# Fitting a Nanobody to a Bacterial Cupin Domain

How does a binder cover oily side chains when they lie among charges of both signs? That is the problem posed by this site on a bacterial cupin type-1 domain-containing protein. Aliphatic and aromatic residues offer surface to bury, while the neighboring lysines, carboxylates and amides need polar partners or access to water.

Target sequence: MDLTNLYDILTQSKVDENVGIKVEKLTGDNYFSFYVAEIAPQKYVRPHYHSKGNEIYQILEGNGLMKIGTVSLNKICWENEFNVKKGDCFTIVENKVHQLFNVDSQKLIAIFGCPASHLGNDRFFVE

Starting nanobody (VHH): DVQLQASGGGSVQAGGSLRLSCVASQNISDFIMIGWYRQVPGSQRERVALIVDSSILYAGSVEGRFTISRDNAKNSIYLQMNNLKPEDSAVYYCRANRDDAYWGQGTQVTVSS

The predicted pose of the binder on its target:
Amino acid sequence: MDLTNLYDILTQSKVDENVGIKVEKLTGDNYFSFYVAEIAPQKYVRPHYHSKGNEIYQILEGNGLMKIGTVSLNKICWENEFNVKKGDCFTIVENKVHQLFNVDSQKLIAIFGCPASHLGNDRFFVE
Amino acid sequence: DVQLQASGGGSVQAGGSLRLSCVASQNISDFIMIGWYRQVPGSQRERVALIVDSSILYAGSVEGRFTISRDNAKNSIYLQMNNLKPEDSAVYYCRANRDDAYWGQGTQVTVSS
């Protein structure tokens, strides 16, 4: 049995506090895995997309801004954005560029489910 | 290192207006998150108004009354505060970040009823 606790995993994460972004695996296999993300106050992740499979997010703590768009000619075309808060649940579909910002003074904590490849070779950053 | 200098605070009667300014010591036109937070003693800083890339976010309590803007030529961020209420009283801090975050020293706003 693969039993994990996301708060224990976040506490044990070796990511430097000054980096401000923690992403750790909770459980799952190559087809379906769960992860926890913790974003420090006023930090944000790099914009990125995945070519196969969706990501489903559940916000557990804090407030954020999620931006969603597409890539054309190596540039991001932002299409949608929405505020996210504790309890919100949503899907990021494949090929959509997305970027999550922590817009508050508290930590932003989310879990998300996706194929394991999204944390590896199926993750494309857009600068 | 970027230095942020906030100004424009003061005392005003309820219903009045103030304009806060924040001047950066260098160009901040490429900073992704810039804006204003406020704090009352004993509480954490709360978001007031932010420019996030091309998006503008306001706290619900100030929407329709406050307007954030920027002037990249002057390396400045502004907060126009109209129809001020006693609950708007706080120290207002400007913030800008790219890789690291920079805070201004704060400017006191006091609204009397």

All structures and binding outcomes here are computational estimates, and none has been measured. Residues are numbered sequentially along each chain, not by an antibody scheme. Each mutant is made from, and compared with, the current lead, which is initially the starting nanobody.

## 1. S55T

Binder S55, in CDR2, hydrogen-bonds to target E81. Changing it to threonine leaves predicted binding about the same, and serine stays. T55 keeps that bond and adds packing against target L65 and E81. The shared hydroxyl probably does the useful work, with the extra methyl contributing little.

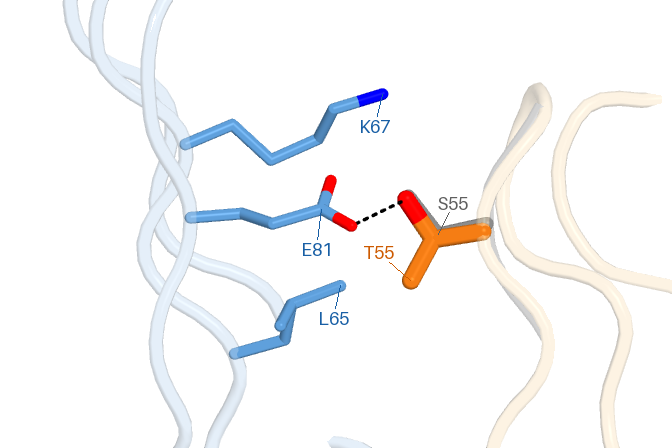
S55T near target L65, K67 and E81, with the old side chain in gray, the new one in orange and target residues in blue. Only one of the repeated predictions is pictured each time, with dashes for its possible hydrogen bonds; the text counts only contacts that most of the models share.

## 2. S54R

Next door, binder S54 only grazes target K67. The calculation is indifferent to arginine here, so the lead is unchanged. R54 also just brushes that lysine, suggesting that its length and charge find no partner.

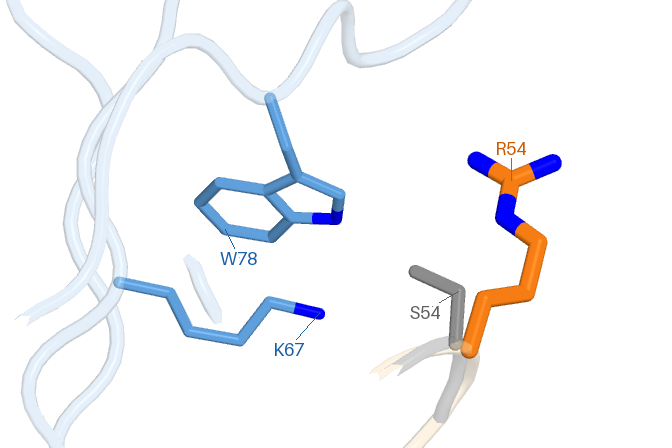
S54R with target K67 and W78.

## 3. L50I, V52F and R95T

In CDR2, binder L50 rests on target V103, and binder V52 on target L65 and F101. In CDR3, binder R95 lies against target Q42 and hydrogen-bonds to it. The triple mutant underperforms in silico and is dropped.

I50 keeps its contact and F52 extends to target K67, but T95 loses hold of the target. Binder D100 and A101 pick up target K43 and Q42, respectively, while CDR1 gives up some hydrophobic packing. Either the bulky ring or the shortened residue 95 could be responsible.

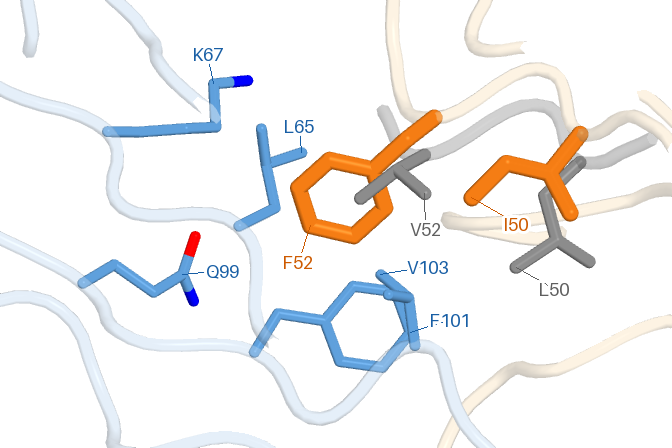
V52F and L50I among target L65, K67, F101 and V103.

## 4. I32V, S54D and R98N

Binder I32, in CDR1, sits against target Y44 and F101. Binder S54 skims target K67, and the backbone of binder R98, in CDR3, hydrogen-bonds to target Y44. Together these mutations are predicted to boost binding, and the mutant becomes the current lead.

V32 still touches target Y44, N98 preserves the backbone bond, and D54 has no persistent partner in this model. The contacts do not explain the gain, and no single mutation can claim it.

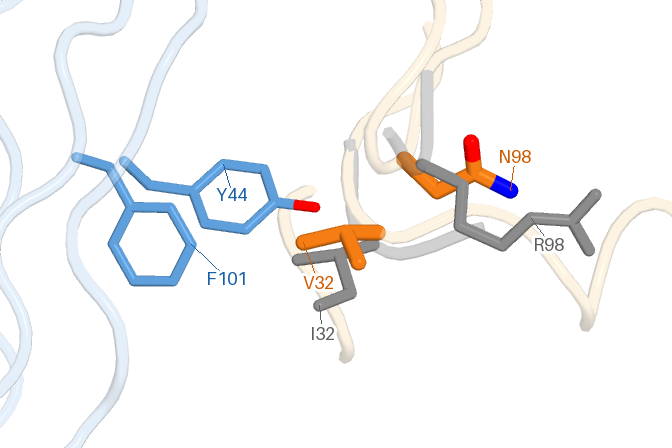
I32V and R98N beside target Y44 and F101.

## 5. M33R

Binder M33, in CDR1, fits among target Q42, Y44, F101 and V103 in the starting model. Arginine in its place is strongly disfavored by the calculation and is discarded. No reliable binding geometry emerges. A plausible reason is that a charged group is costly to bury in these largely nonpolar surroundings.

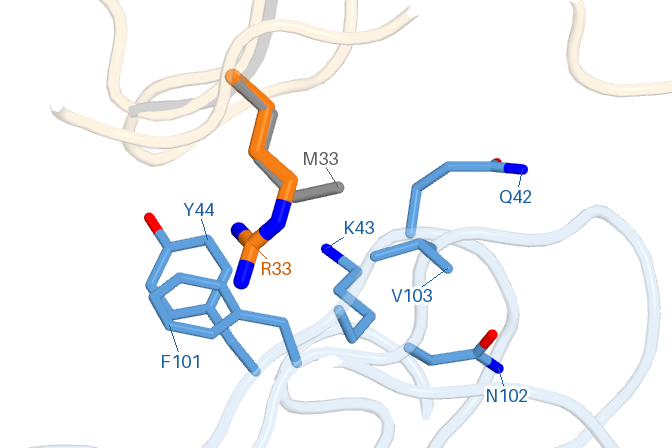
M33R laid onto the earlier design's pose, near target Q42, Y44, F101 and V103.

## 6. V52P, S55D and R95M

Binder V52 covers target L65 and F101, while binder S55 and R95 hydrogen-bond to target E81 and Q42, respectively. This combination is predicted to diminish binding sharply, and the lead stands.

The model cannot place the mutant with confidence, so we can only list suspects. Proline may distort CDR2, aspartate brings negative charge toward target E81, and methionine lacks arginine's charge and hydrogen-bond donors.

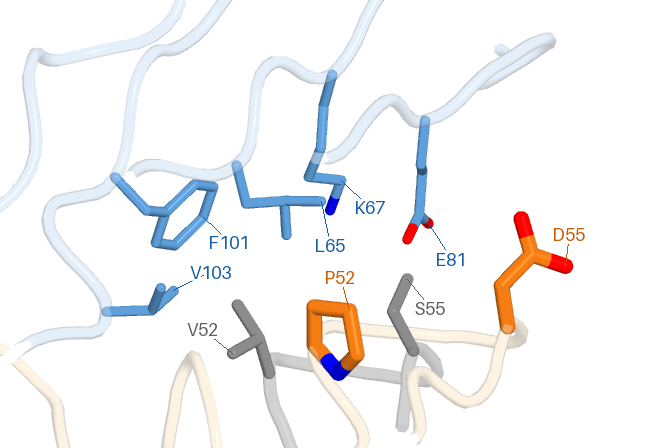
V52P and S55D with target L65, E81 and F101.

## 7. V32I, N97Q and D99F

Binder V32 touches target Y44. In CDR3, binder N97 hydrogen-bonds to the backbone of target Q42, and the backbone of binder D99 bonds to target K43. In silico the mutant underperforms badly, and it is set aside.

No dependable complex is predicted. Since the starting design accommodates I32, suspicion falls on CDR3, where a longer amide or a new aromatic ring might upset the fit to the target loop.

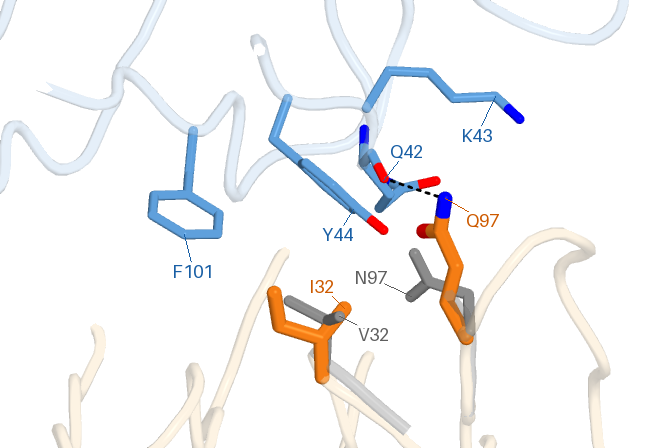
V32I and N97Q near target Q42, K43, Y44 and F101.

## 8. V52I

Binder V52 lies on the hydrophobic patch formed by target L65 and F101. The calculation favors isoleucine, which is carried forward in the new lead. I52 has the same partners, although binder M33 loses touch with target V103. One extra carbon probably fills the space more snugly while preserving valine's branched shape.

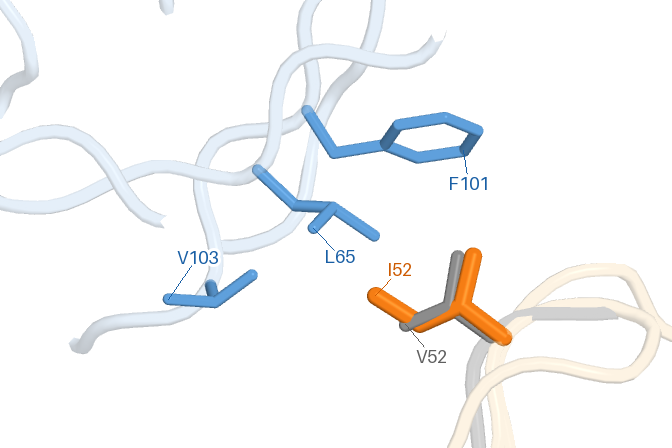
V52I with target L65, F101 and V103.

## 9. L50V, D53N and D54S

Binder L50 contacts target V103. Binder D53 forms a salt bridge with target K67, which binder D54 touches only lightly. Changing all three is predicted to diminish binding, so none is kept.

V50 no longer holds its contact, N53 merely skims target K67, W78 and F101, and S54 stays marginal. Elsewhere, binder M33 trades target F101 for V103, binder L57 meets target V103, and binder D99 loses its backbone bond. The missing leucine packing and salt bridge are both plausible costs.

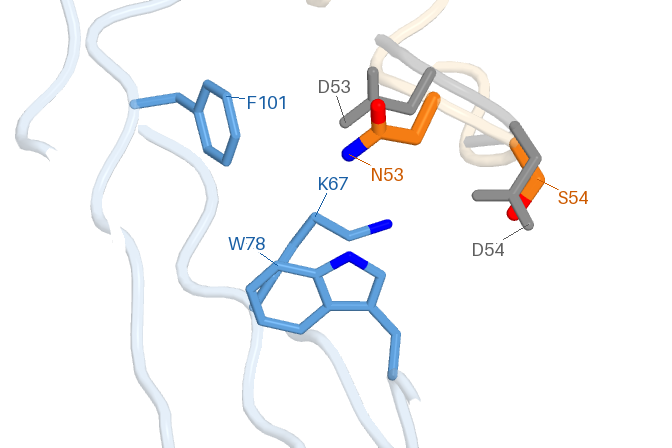
D53N and D54S near target K67, W78 and F101.

## 10. D53R

This mutation reverses the charge of binder D53, the salt-bridge partner of target K67. The mutant outperforms the lead in silico and replaces it.

R53 lies along target K67 and W78, hydrogen-bonds to target Q99 and forms a salt bridge with target E127. Binder Q44 and W103, in the framework, gain contacts, while binder M33 and D99 lose some. Arginine's reach probably explains the benefit: its chain supplies packing and its charged tip finds more distant partners. An existing salt bridge need not be the best use of a position.

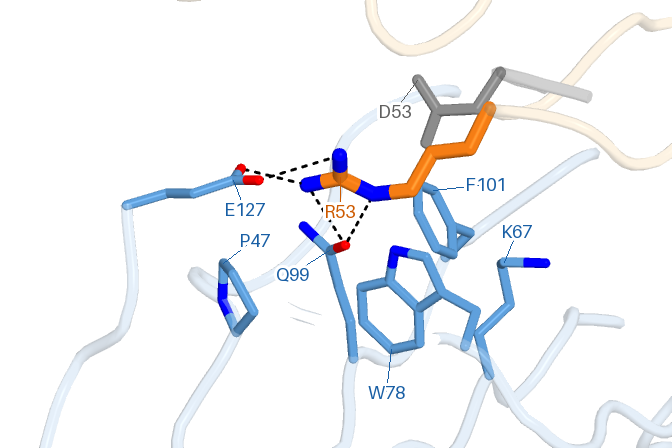
D53R among target K67, W78, Q99 and E127.

## 11. R95G

Binder R95 hydrogen-bonds to target Q42, and glycine removes its side chain altogether. The change is disfavored by the calculation, so arginine remains.

G95 makes no lasting contact. Binder M33 regains target Y44 and F101, and binder R47 gains a bond to the target backbone, but binder Y37 and Q44 lose theirs. A long side chain at 95 may help seat the nanobody against the target loop.

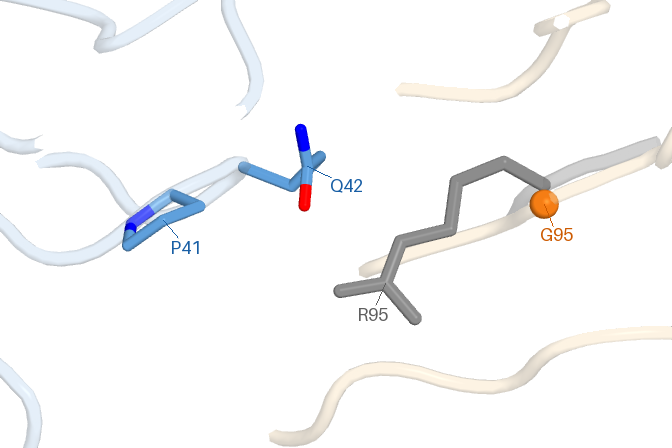
R95G beside target P41 and Q42.

## 12. V32L

In the current lead, binder V32 touches both target Y44 and F101. Leucine neither boosts nor diminishes predicted binding appreciably, and valine is retained. L32 keeps only the tyrosine contact, and binder M33 joins it there. The position seems to tolerate modest aliphatic variation.

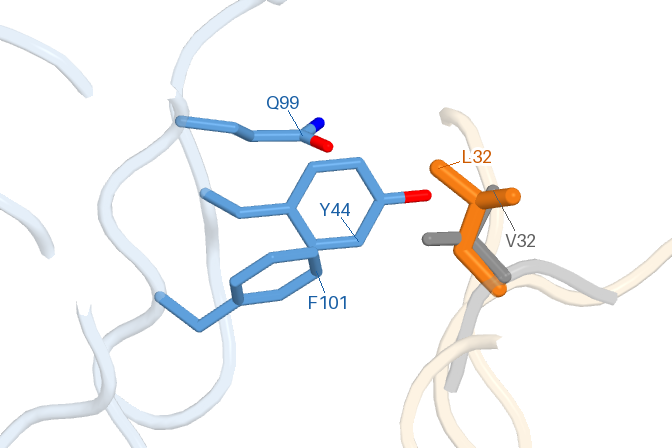
V32L with target Y44, Q99 and F101.

## 13. I34L

Binder I34, in CDR1, has no regular contact with the target. Its leucine mutant performs on a par with the lead in silico and is not adopted. L34 also stays off the interface, though binder M33 picks up target Y44. A conservative swap away from the target presumably disturbs little.

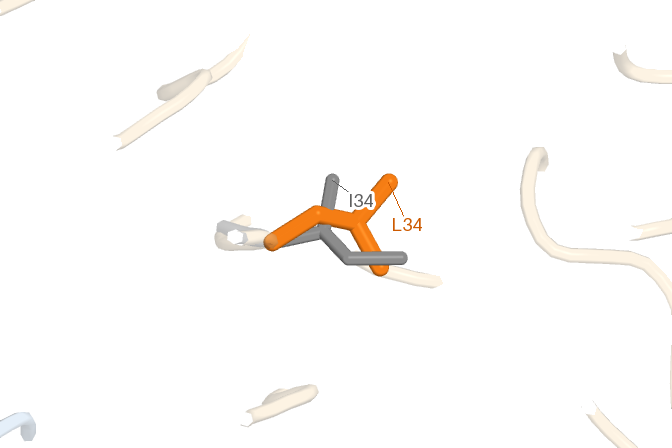
I34L, with no target residue close enough to be drawn.

## 14. S55T

Threonine is tested again in the current lead, where binder S55 hydrogen-bonds to both target K67 and E81. The calculation shows no real preference, and serine stays. T55 keeps the bond to the lysine, but replaces the bond to the glutamate with packing against target L65 and E81. Either small hydroxyl residue appears adequate.

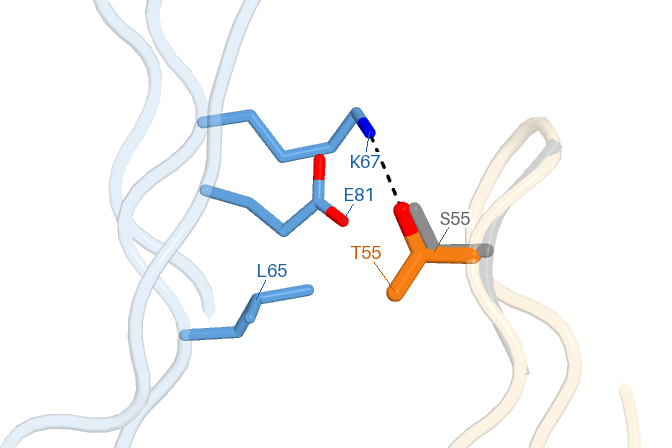
S55T among target L65, K67 and E81.

## 15. V32F

Binder V32 meets the rings of target Y44 and F101, and this mutation offers them an aromatic partner. Predicted binding is greatly diminished, and the mutant is rejected.

F32 touches both rings and adds a backbone bond to target Y44, while binder M33 gains packing. However, binder Q44, R95 and N98 lose their hydrogen bonds to the target. The ring may be too bulky, shifting the nanobody at the expense of polar contacts elsewhere.

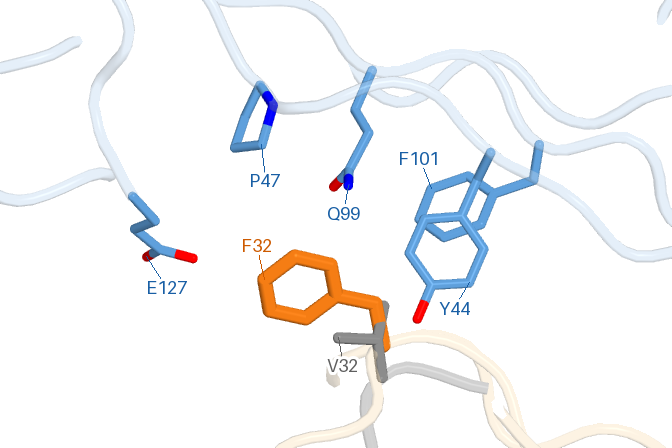
V32F near target Y44, P47 and F101.

## 16. R53S

Binder R53 engages target K67, W78, Q99 and E127. With serine there, the nanobody underperforms in silico, so arginine is kept. S53 only brushes target K67 and W78, and binder M33 gains target Y44. Serine is probably too short either to pack well or to reach the polar partners.

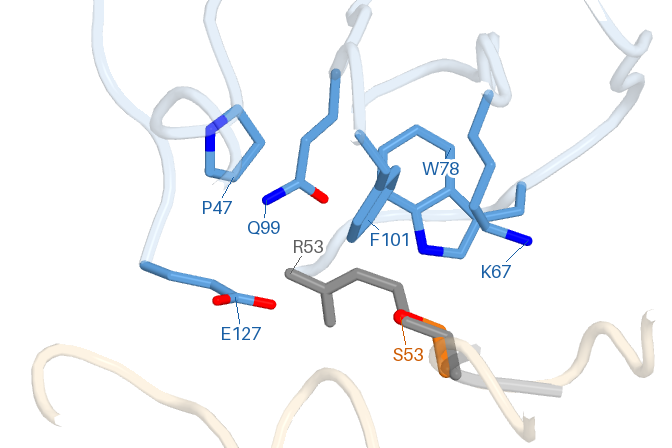
R53S with target K67, W78, Q99 and E127.

## 17. R53H

Histidine now replaces binder R53, with its packing on target K67 and W78 and its bonds to target Q99 and E127. The calculation disfavors the mutant, leaving the lead in place.

H53 preserves the packing and the bond to target Q99, and also touches target F101. The salt bridge disappears, as does the bond from binder Q44 to the target backbone. Shorter and mostly neutral, histidine suggests that delivering a positive charge to target E127 is part of arginine's advantage.

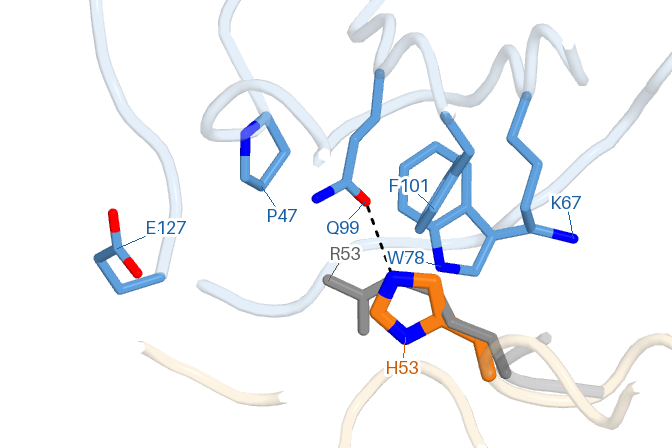
R53H among target K67, W78, Q99, F101 and E127.

## 18. R95K

Binder R95 donates a hydrogen bond to target Q42. Lysine is predicted to bind about equally well, and the lead does not change. K95 rests against that glutamine without the bond. Given the glycine result, length and perhaps positive charge seem to matter more than this particular hydrogen bond.

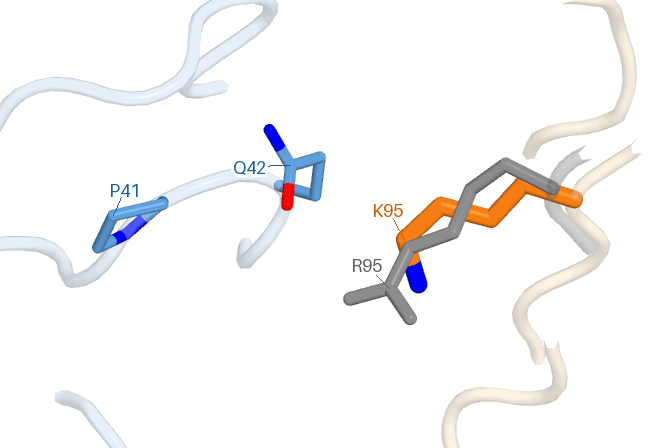
R95K next to target P41 and Q42.

## 19. M33F, S55T and R95N

Binder M33 now touches only target Q42, to which binder R95 hydrogen-bonds. Binder S55 bonds to target K67 and E81. The combined mutant is heavily disfavored by the calculation and is not kept.

F33 contacts target Q42, Y44, F101 and V103, T55 keeps the bond to target E81, and N95 still bonds to target Q42. Binder I52 gains target V103, but binder R53 loses target W78 and Q99, and binder Q44 loses its bond to the target backbone. Since S55T alone is neutral, the likely cause is bulk at 33, shortening at 95, or both.

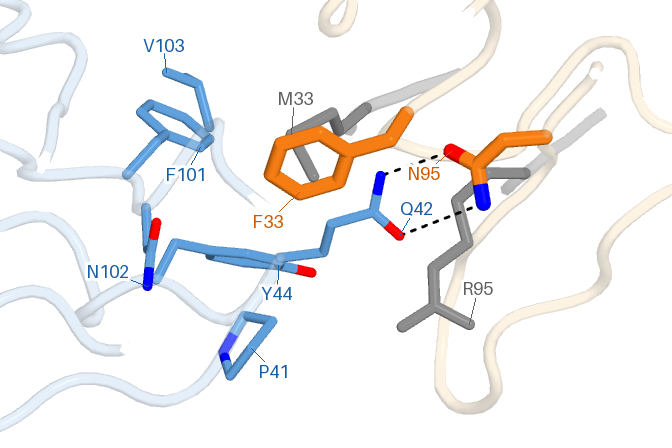
M33F and R95N near target Q42, Y44, F101 and V103.

## What this target wants from a binder

The best design overall is mutant 10, which carries I32V, V52I, D53R, S54D and R98N. It far outperforms the starting nanobody in silico, with a confidently predicted interface.

Final sequence: DVQLQASGGGSVQAGGSLRLSCVASQNISDFVMIGWYRQVPGSQRERVALIIRDSILYAGSVEGRFTISRDNAKNSIYLQMNNLKPEDSAVYYCRANNDDAYWGQGTQVTVSS

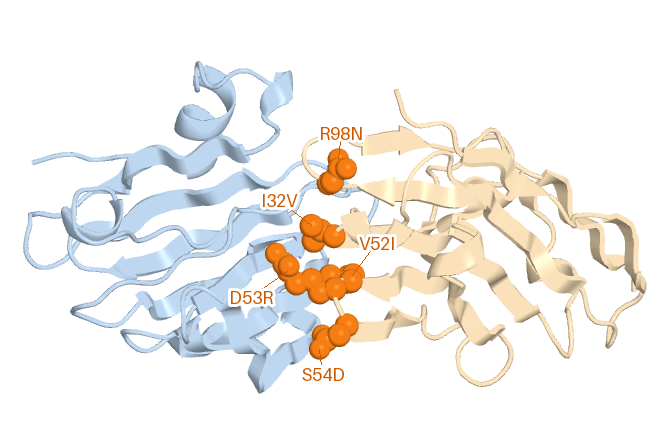
The final complex, with the target in pale blue, the binder in pale orange and side chains that differ from the start as orange spheres.

In CDR2, the predictions favor isoleucine at 52 over target L65 and F101, and arginine at 53 reaching past target K67 and W78 to Q99 and E127. A small hydroxyl residue at 55 suits target K67 and E81. Binder D54 pairs with target K67 in the final model but also lies near the like charge of target E81, and its own benefit is not isolated.

Around target Q42 and Y44, the predictions favor a modest aliphatic residue at binder 32, methionine at 33, and arginine or lysine at 95. Binder N97 and N98 add hydrogen bonds involving backbone atoms. Binder Y37, Q44, R45, R47, L50 and L57 hold the target loop from V103 to S105, including a salt bridge from binder R47 to target D104, though their individual importance is untested.

The predictions argue against phenylalanine at binder 32, arginine at 33, serine or histidine in place of R53, and glycine at 95. Proline at 52 and phenylalanine at 33, 52 or 99 warrant caution, although they appear only in combinations. Above all, the calculation favors side chains that fit their own patch without costing hydrogen bonds elsewhere in the interface.